# Fitting an antibody to a bacterial sorting domain

An exposed patch of greasy side chains mixed with charges poses a double problem. A binder has to cover the hydrocarbon closely, yet give every polar group it buries a partner to replace the lost water. Here such a patch spans the strands and loops of a secretion system C-terminal sorting domain-containing protein from Ignavibacteriota, possibly just one domain of the full protein.

Target sequence: MKFYLEQNYPNPFNPSTTIEYKIPDDSFVSLIVYDILGREVKTLVNQQQKPGSYKVLMDGGSLASGTYFYRINYGNKIISRKMLLIK

Starting antibody Fv: VH: EVQLVQSGAEVKKPGESLKISCKGSGYTSTFYNDGWVRQMPGKGLEWMGVIHFEFSATRYSPSFQGQVTISADKSISTAYLQWSSLKASDTAMYYCARQEFPDEPSPSYRVKDVWGKGTTVTVSS VL: QSVLTQPPSASGTPGQRVTISCSGSSSNIGANSVYWYQQLPGTAPKLFIYRGKPASSGVPDRFSGSKSGTSASLAISGLRSEDEADYYCAAIDDSIGIRVFGTGTKVTVL

This is the structural model for those sequences.
Amino acid sequence: MKFYLEQNYPNPFNPSTTIEYKIPDDSFVSLIVYDILGREVKTLVNQQQKPGSYKVLMDGGSLASGTYFYRINYGNKIISRKMLLIK
Amino acid sequence: EVQLVQSGAEVKKPGESLKISCKGSGYTSTFYNDGWVRQMPGKGLEWMGVIHFEFSATRYSPSFQGQVTISADKSISTAYLQWSSLKASDTAMYYCARQEFPDEPSPSYRVKDVWGKGTTVTVSS
Amino acid sequence: QSVLTQPPSASGTPGQRVTISCSGSSSNIGANSVYWYQQLPGTAPKLFIYRGKPASSGVPDRFSGSKSGTSASLAISGLRSEDEADYYCAAIDDSIGIRVFGTGTKVTVL
């Protein structure tokens, strides 16, 4: 199993989307959503996780329409992706 | 160690174009933004806009929307500020500032915010 | 563009406590964390205070910040001659989606 971060679906989204990722080993995982200004607007995952495939709901109901970034840290390996909220 | 090196001073005439640069060294990631800040002679600081390096996503202050172009070339860790037609009122010091996004939620009050030394732009007829 | 309002100057003698106010609105200081920058003459600004605390290990502990409602304050305890500089507050303004600076305060050590 390979460490991987999927593009969110649906994208664009309103107000919710699903983010899927894959963890090959036991590790501490963080999945954080940022705006373009660098503010952390949501923490979706911040815990130890076992190997597997994961799906996480991103609820943008409290957020303004715009471009957001989600970034996963698995150990010291990082993948980032862009998502578009259109309300 | 993270450093931002800005391009050299510019002396221009009204109507000329200009593109100034801000090159980062010591970075291994593109997950940060670069902001551009104007300081007119004897005046305070003004945020002009910001670009997220990873995705080239931009946000401009309303006062500068349509007045300048912010861009980046992540292959050389360089951000740009560009005018298509300079005015005498563009005479100022221009700083770039880089803020890295944290990798995890943190209670730390430590923030990595690095500034270049500035580029002086003089526009006179 | 929204602007945070600061007094144009402040002064003190060595060893005094000096405070600098920063007045904003519900869309900036009221909603978001406050930055404080020091700009020594002829140099680039440096981030000194973020969320009321020194932003890096190079910032003396005698600098601190606070906020209440839509206003913020920078405090310098034990004022020293090297603290003579311009100081700017800043915050993200949610109505424009970017940081805005304060008008700046020149601190003079008498």

All structures and binding effects here are computed estimates, which experiments would have to confirm. H: and L: mark the binder's heavy and light chains, each numbered sequentially, and residues without a prefix belong to the target.

At the start, H:Phe31 and H:Phe55 cover the strand surface around Phe69, while CDR-H3 lies over Tyr34. The loop from Asp35 to Glu40 meets both chains, with L:Asp94 and L:Asn32 holding Arg39. Each step alters the best design so far and is compared with it.

## The heavy-chain loops over the strands

Step 1 combines H:A57Y with H:R59S, and predicted affinity decreases sharply. H:Ala57 sits against Ile36 and Phe69, and H:Arg59 also leans on Ile36. The variant cannot be placed reliably on the target. Tyrosine may crowd the site, or serine may leave Ile36 uncovered, but the pair cannot separate these explanations. Neither change is kept.

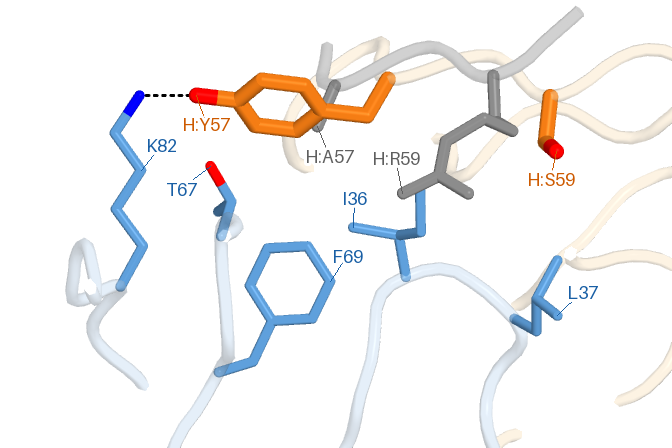
H:A57Y and H:R59S near Ile36 and Phe69, with old side chains in gray, new ones in orange and target residues in blue. Each close-up shows one of several predicted models, with close polar atoms joined by dashes; a bond that most other predictions lack is treated as absent in the text.

With H:P102F and H:D103E in step 2, the modelled interaction gets much weaker. H:Pro102 rests against Tyr34 and hydrogen-bonds to it through the backbone, while H:Asp103 forms a salt bridge with Arg71. No dependable binding geometry emerges for the variant. Removing proline's constraint while lengthening the acid could disturb the shape of CDR-H3, and both changes are dropped.

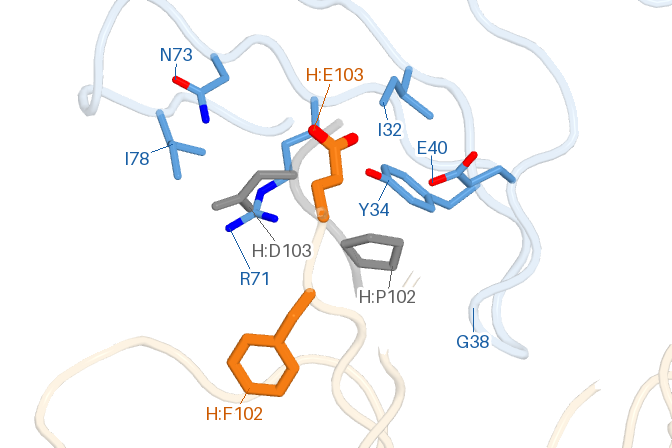
H:P102F and H:D103E near Tyr34 and Arg71, with the variant laid onto the earlier design's pose.

Step 3 introduces H:S29D and H:S106K, which come out ahead in the prediction. H:Ser29 only grazes Arg71, whereas aspartate makes a salt bridge with it. H:Lys106 brushes Glu40, where serine had no lasting contact, and H:Phe101 loses its contact with Leu37. The new charge pair is the likeliest source of the gain, though it is not tested alone. Both changes carry forward.

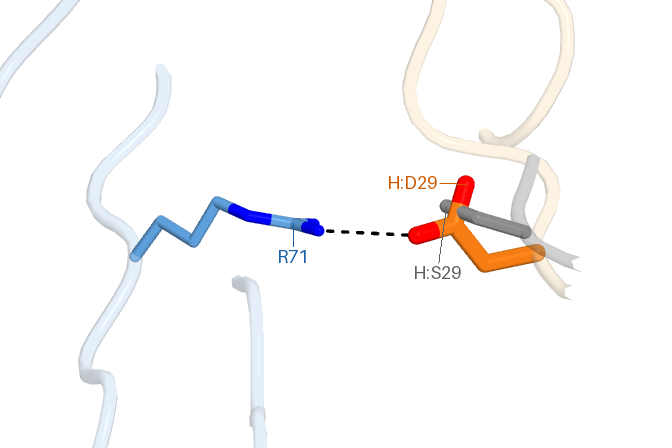
H:S29D beside Arg71.

## The aromatic surface around Tyr34 and Phe69

Predicted affinity is far lower after H:F101L in step 4. The phenylalanine lies against Tyr34, Gly38 and Phe69, and with leucine the model finds no convincing complex. Leucine is also hydrophobic, so greasiness alone seems insufficient in this setting. Phenylalanine stays.

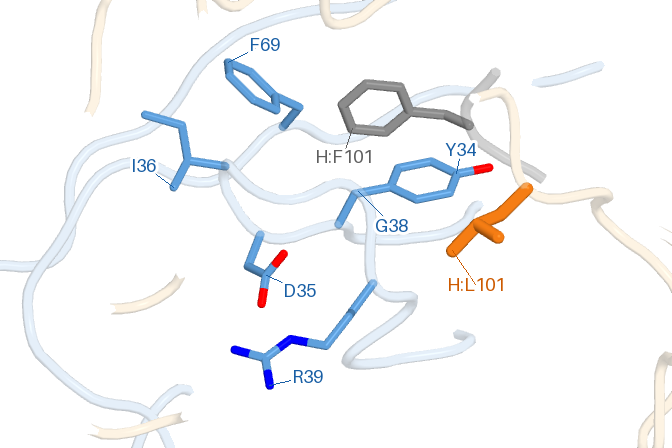
H:F101L near Tyr34, Gly38 and Phe69, with the variant laid onto the earlier design's pose.

Step 5, H:F31Y, falls far behind in the prediction. H:Phe31 nestles among Tyr34, Phe69, Arg71 and Ser80, and the tyrosine variant has no trustworthy placement. The only addition is a hydroxyl, which may lack room or a hydrogen-bonding partner. The change is discarded.

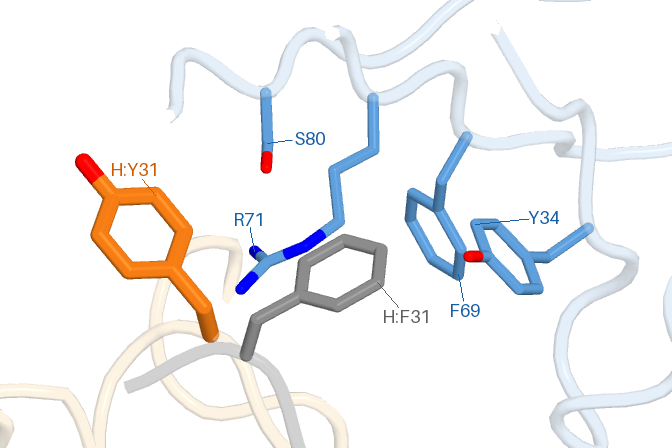
H:F31Y among Tyr34, Phe69, Arg71 and Ser80, with the variant laid onto the earlier design's pose.

In step 6, H:D29S and H:F55Y together make the modelled interaction much weaker. The first removes the acid paired with Arg71. The second adds a hydroxyl to a ring that covers Phe69, Ser80, Arg81 and Lys82. The resulting geometry is uncertain, and neither change is kept. Since earlier designs dock with H:Ser29, suspicion falls more on the tyrosine.

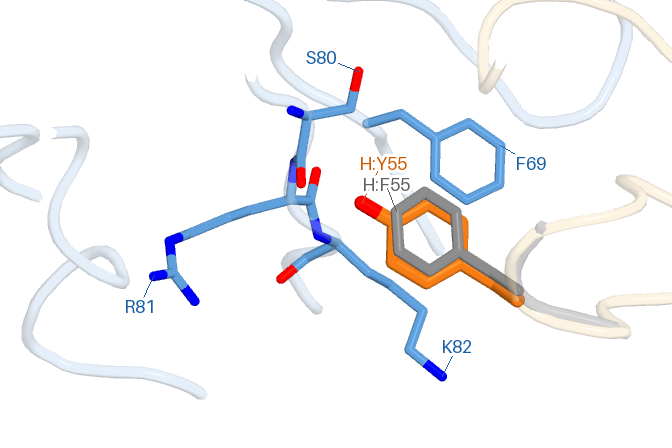
H:F55Y near Phe69, Ser80, Arg81 and Lys82, with the variant laid onto the earlier design's pose.

Step 7 makes H:F101I, and predicted affinity again decreases steeply. The ring's contacts with Tyr34, Gly38 and Phe69 give way to no well-defined arrangement. Like leucine, branched isoleucine may have the wrong shape for this space, so the best design so far stands.

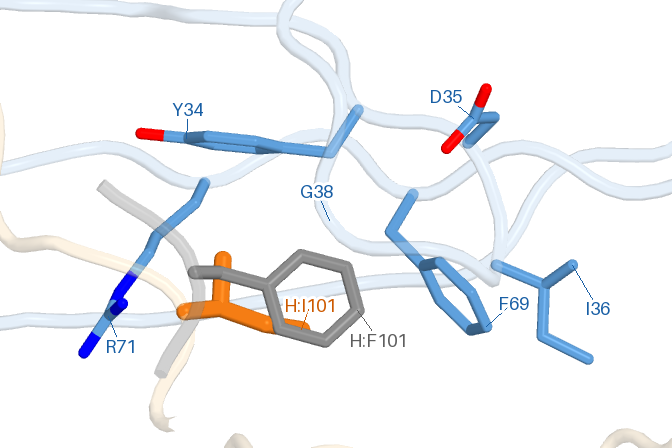
H:F101I near Tyr34, Gly38 and Phe69.

## CDR-H2 and the Lys82 edge

Predicted affinity increases with H:A57D in step 8. Alanine at this stage touches just Ile36, whereas aspartate lies against Phe69 and Lys82 and forms a salt bridge with the lysine. Elsewhere, H:Lys106 settles against Glu40 and gains a backbone hydrogen bond to it. This single change suggests that a short acid suits the charged border of the hydrophobic patch, and it is retained.

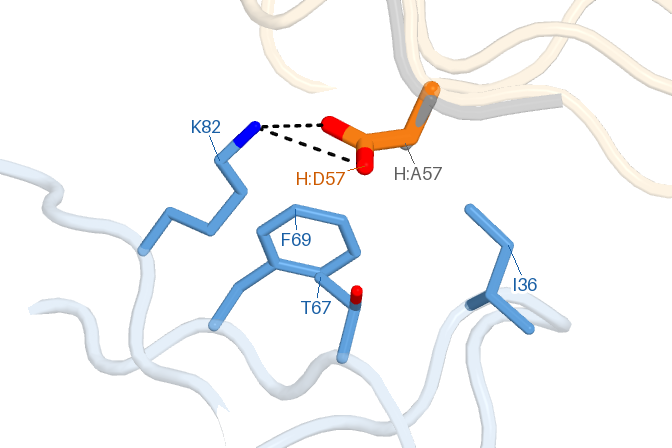
H:A57D near Ile36, Phe69 and Lys82.

Step 9 pairs H:F55Q with L:G97M and comes out far behind in the prediction. Glutamine holds none of the ring's contacts with Phe69 and Ser80 through Lys82. Methionine reaches Leu37 and Arg39, where glycine only skimmed Leu37, but the binder now sits in a different pose. Losing the ring plausibly unseats it, so this step says little about methionine itself. Both changes are set aside.

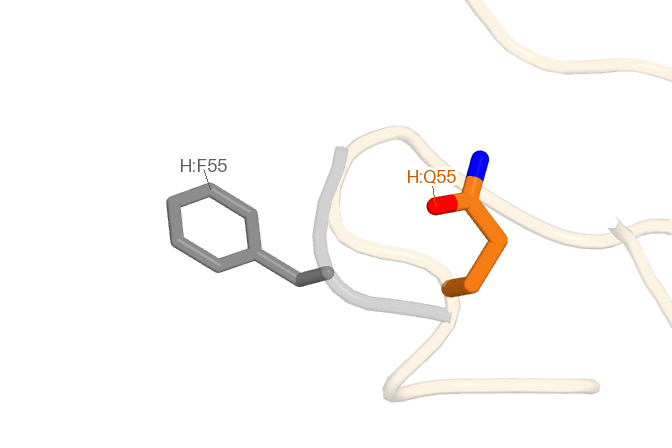
H:F55Q, with the old binder laid onto the new pose and no target residue close enough to be drawn.

## The Asp35–Glu40 loop and the neighbouring strands

The modelled interaction gets stronger in step 10, with H:N33W and H:F101P. H:Asn33 offers a hydrogen bond to the backbone of Ile36. Tryptophan bonds to the backbone of both Asp35 and Ile36, and also covers Tyr34 and Gly38. Proline keeps position 101 against Tyr34 and touches Arg71, but leaves Gly38.

Around them, H:Gln99 gains a hydrogen bond to the Gly38 backbone and H:Arg59 meets Leu37. H:Pro102 and H:Lys106 lose their backbone hydrogen bonds, and H:Pro105 leaves Ile32. Tryptophan may take over the covering role of H:Phe101, which would explain why that ring can go now when leucine and isoleucine could not replace it. The changes carry forward as a pair and share the credit.

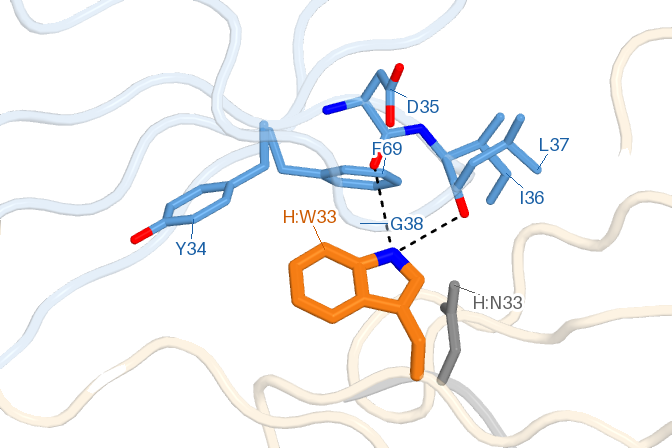
H:N33W beside Tyr34, Asp35, Ile36 and Gly38.

Step 11 tries H:D57E and H:K106R, leaving predicted affinity about the same. Glutamate preserves the Lys82 salt bridge and Phe69 contact and also reaches Thr67. Where lysine only brushes Ile32 and Glu40, arginine presses against both, pairs with Glu40 and hydrogen-bonds to Tyr34. The contacts do not explain the lack of gain, although ordering long, flexible side chains has a cost. Aspartate and lysine remain.

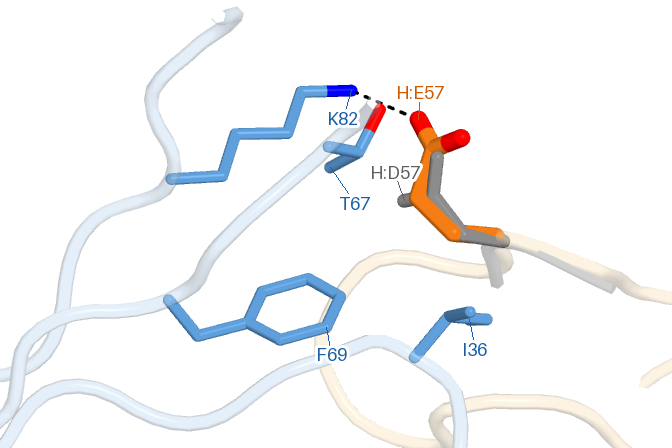
H:D57E near Thr67, Phe69 and Lys82.

After H:F55I and H:D57F in step 12, predicted affinity is much lower. The pair removes both the ring spanning Phe69 to Lys82 and the acid paired with Lys82, and the complex can no longer be modelled with confidence. A ring at 57 evidently does not make up for these losses, and neither change survives.

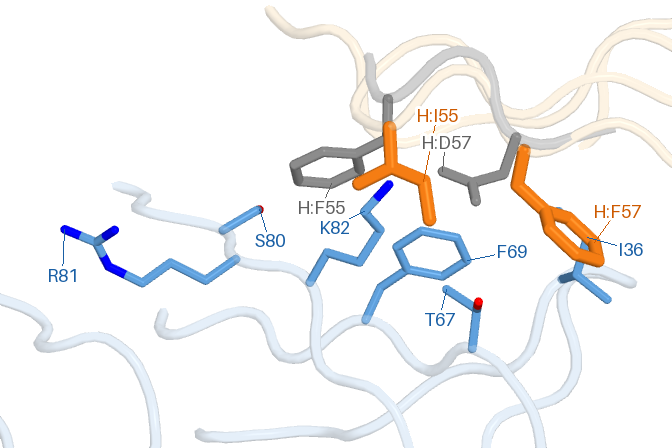
H:F55I and H:D57F near Phe69 and Lys82, with the variant laid onto the earlier design's pose.

Step 13 repeats H:F31Y in the current background, and the modelled interaction gets far weaker. Phenylalanine still sits among Tyr34, Phe69, Arg71 and Ser80, while tyrosine again yields no reliable placement. The same result with different neighbours strengthens the inference that this spot cannot accommodate the hydroxyl. H:Phe31 stays.

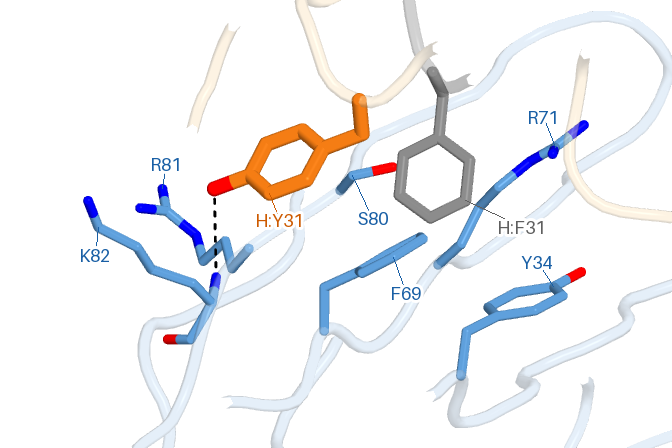
H:F31Y among Tyr34, Phe69, Arg71 and Ser80.

## CDR-L3 and CDR-H2 on either side of Ile36

Predicted affinity is higher with L:G97W in step 14. Glycine hardly reaches Leu37, but tryptophan spreads across Ile36, Leu37, Ser65, Gly66 and Tyr68. The framework residue H:Trp47 also comes into contact with Leu37. The broad indole probably buries surface that glycine leaves open, and the change is kept.

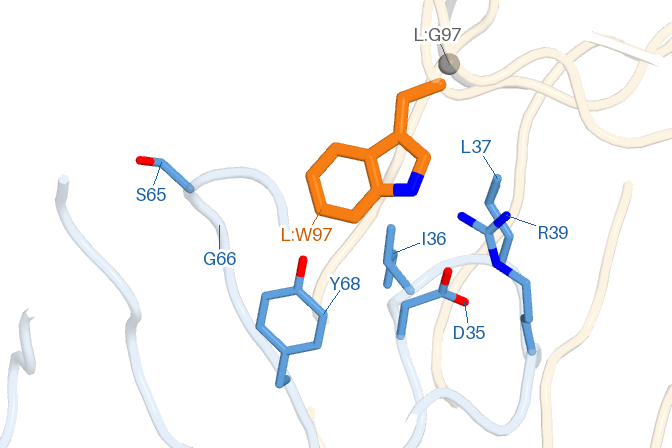
L:G97W against Ile36, Leu37, Ser65, Gly66 and Tyr68.

Step 15, H:F55L, lowers predicted affinity greatly. Leucine touches Ile36 and Phe69 but gives up Ser80, Arg81 and Lys82, and the binder shifts. H:Asp29 trades its Arg71 salt bridge for a hydrogen bond to Ser80. H:Trp33 loses Tyr34 and its bond to Asp35, and its new contact with Leu37, like that of H:Glu54 with Phe69, does not compensate. The phenyl ring appears to position the whole interface, so it stays.

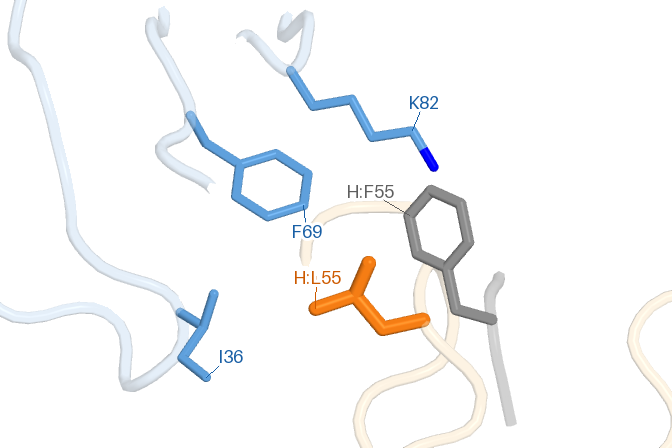
H:F55L near Ile36, Phe69 and Lys82, with the old binder laid onto the new pose.

## What the site asks of a binder

The best design overall comes from step 14 and carries H:S29D, H:N33W, H:A57D, H:F101P, H:S106K and L:G97W. It is far ahead of the start in the prediction, with a confidently modelled interface.

Final Fv: VH: EVQLVQSGAEVKKPGESLKISCKGSGYTDTFYWDGWVRQMPGKGLEWMGVIHFEFSDTRYSPSFQGQVTISADKSISTAYLQWSSLKASDTAMYYCARQEPPDEPKPSYRVKDVWGKGTTVTVSS VL: QSVLTQPPSASGTPGQRVTISCSGSSSNIGANSVYWYQQLPGTAPKLFIYRGKPASSGVPDRFSGSKSGTSASLAISGLRSEDEADYYCAAIDDSIWIRVFGTGTKVTVL

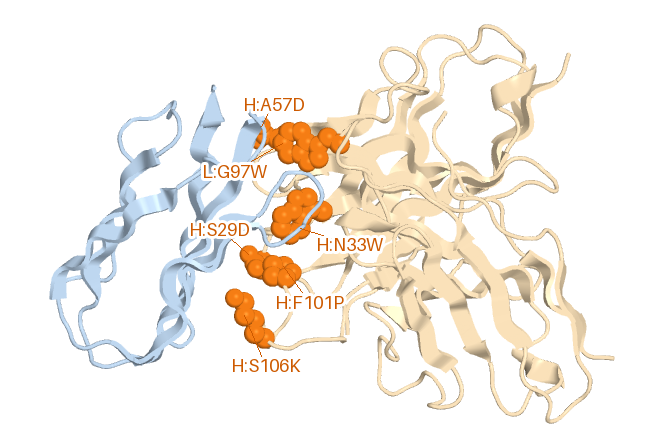
The final complex, with the target pale blue, the binder pale orange and side chains that differ from the start as orange spheres.

The predictions favor phenylalanine at H:31 and H:55, covering the strands around Phe69. Along the target loop they favor tryptophan at L:97 over Ile36 and Leu37, and tryptophan at H:33, tested together with H:Pro101, to cover Tyr34 and bond to the loop backbone. Around these rings they favor acids facing the target's positive charges: H:Asp29 for Arg71, aspartate or glutamate at H:57 for Lys82, and the original L:Asp94 for Arg39.

They disfavor a hydroxyl on H:Phe31, leucine at H:55, and leucine or isoleucine at H:101 while H:33 is asparagine. Other replacements at H:55, aromatics at H:57 and the altered H:102–103 pair also fare poorly, though only as paired changes. Throughout, the computed interface responds to the shape and placement of side chains, and extra contacts alone do not guarantee a gain.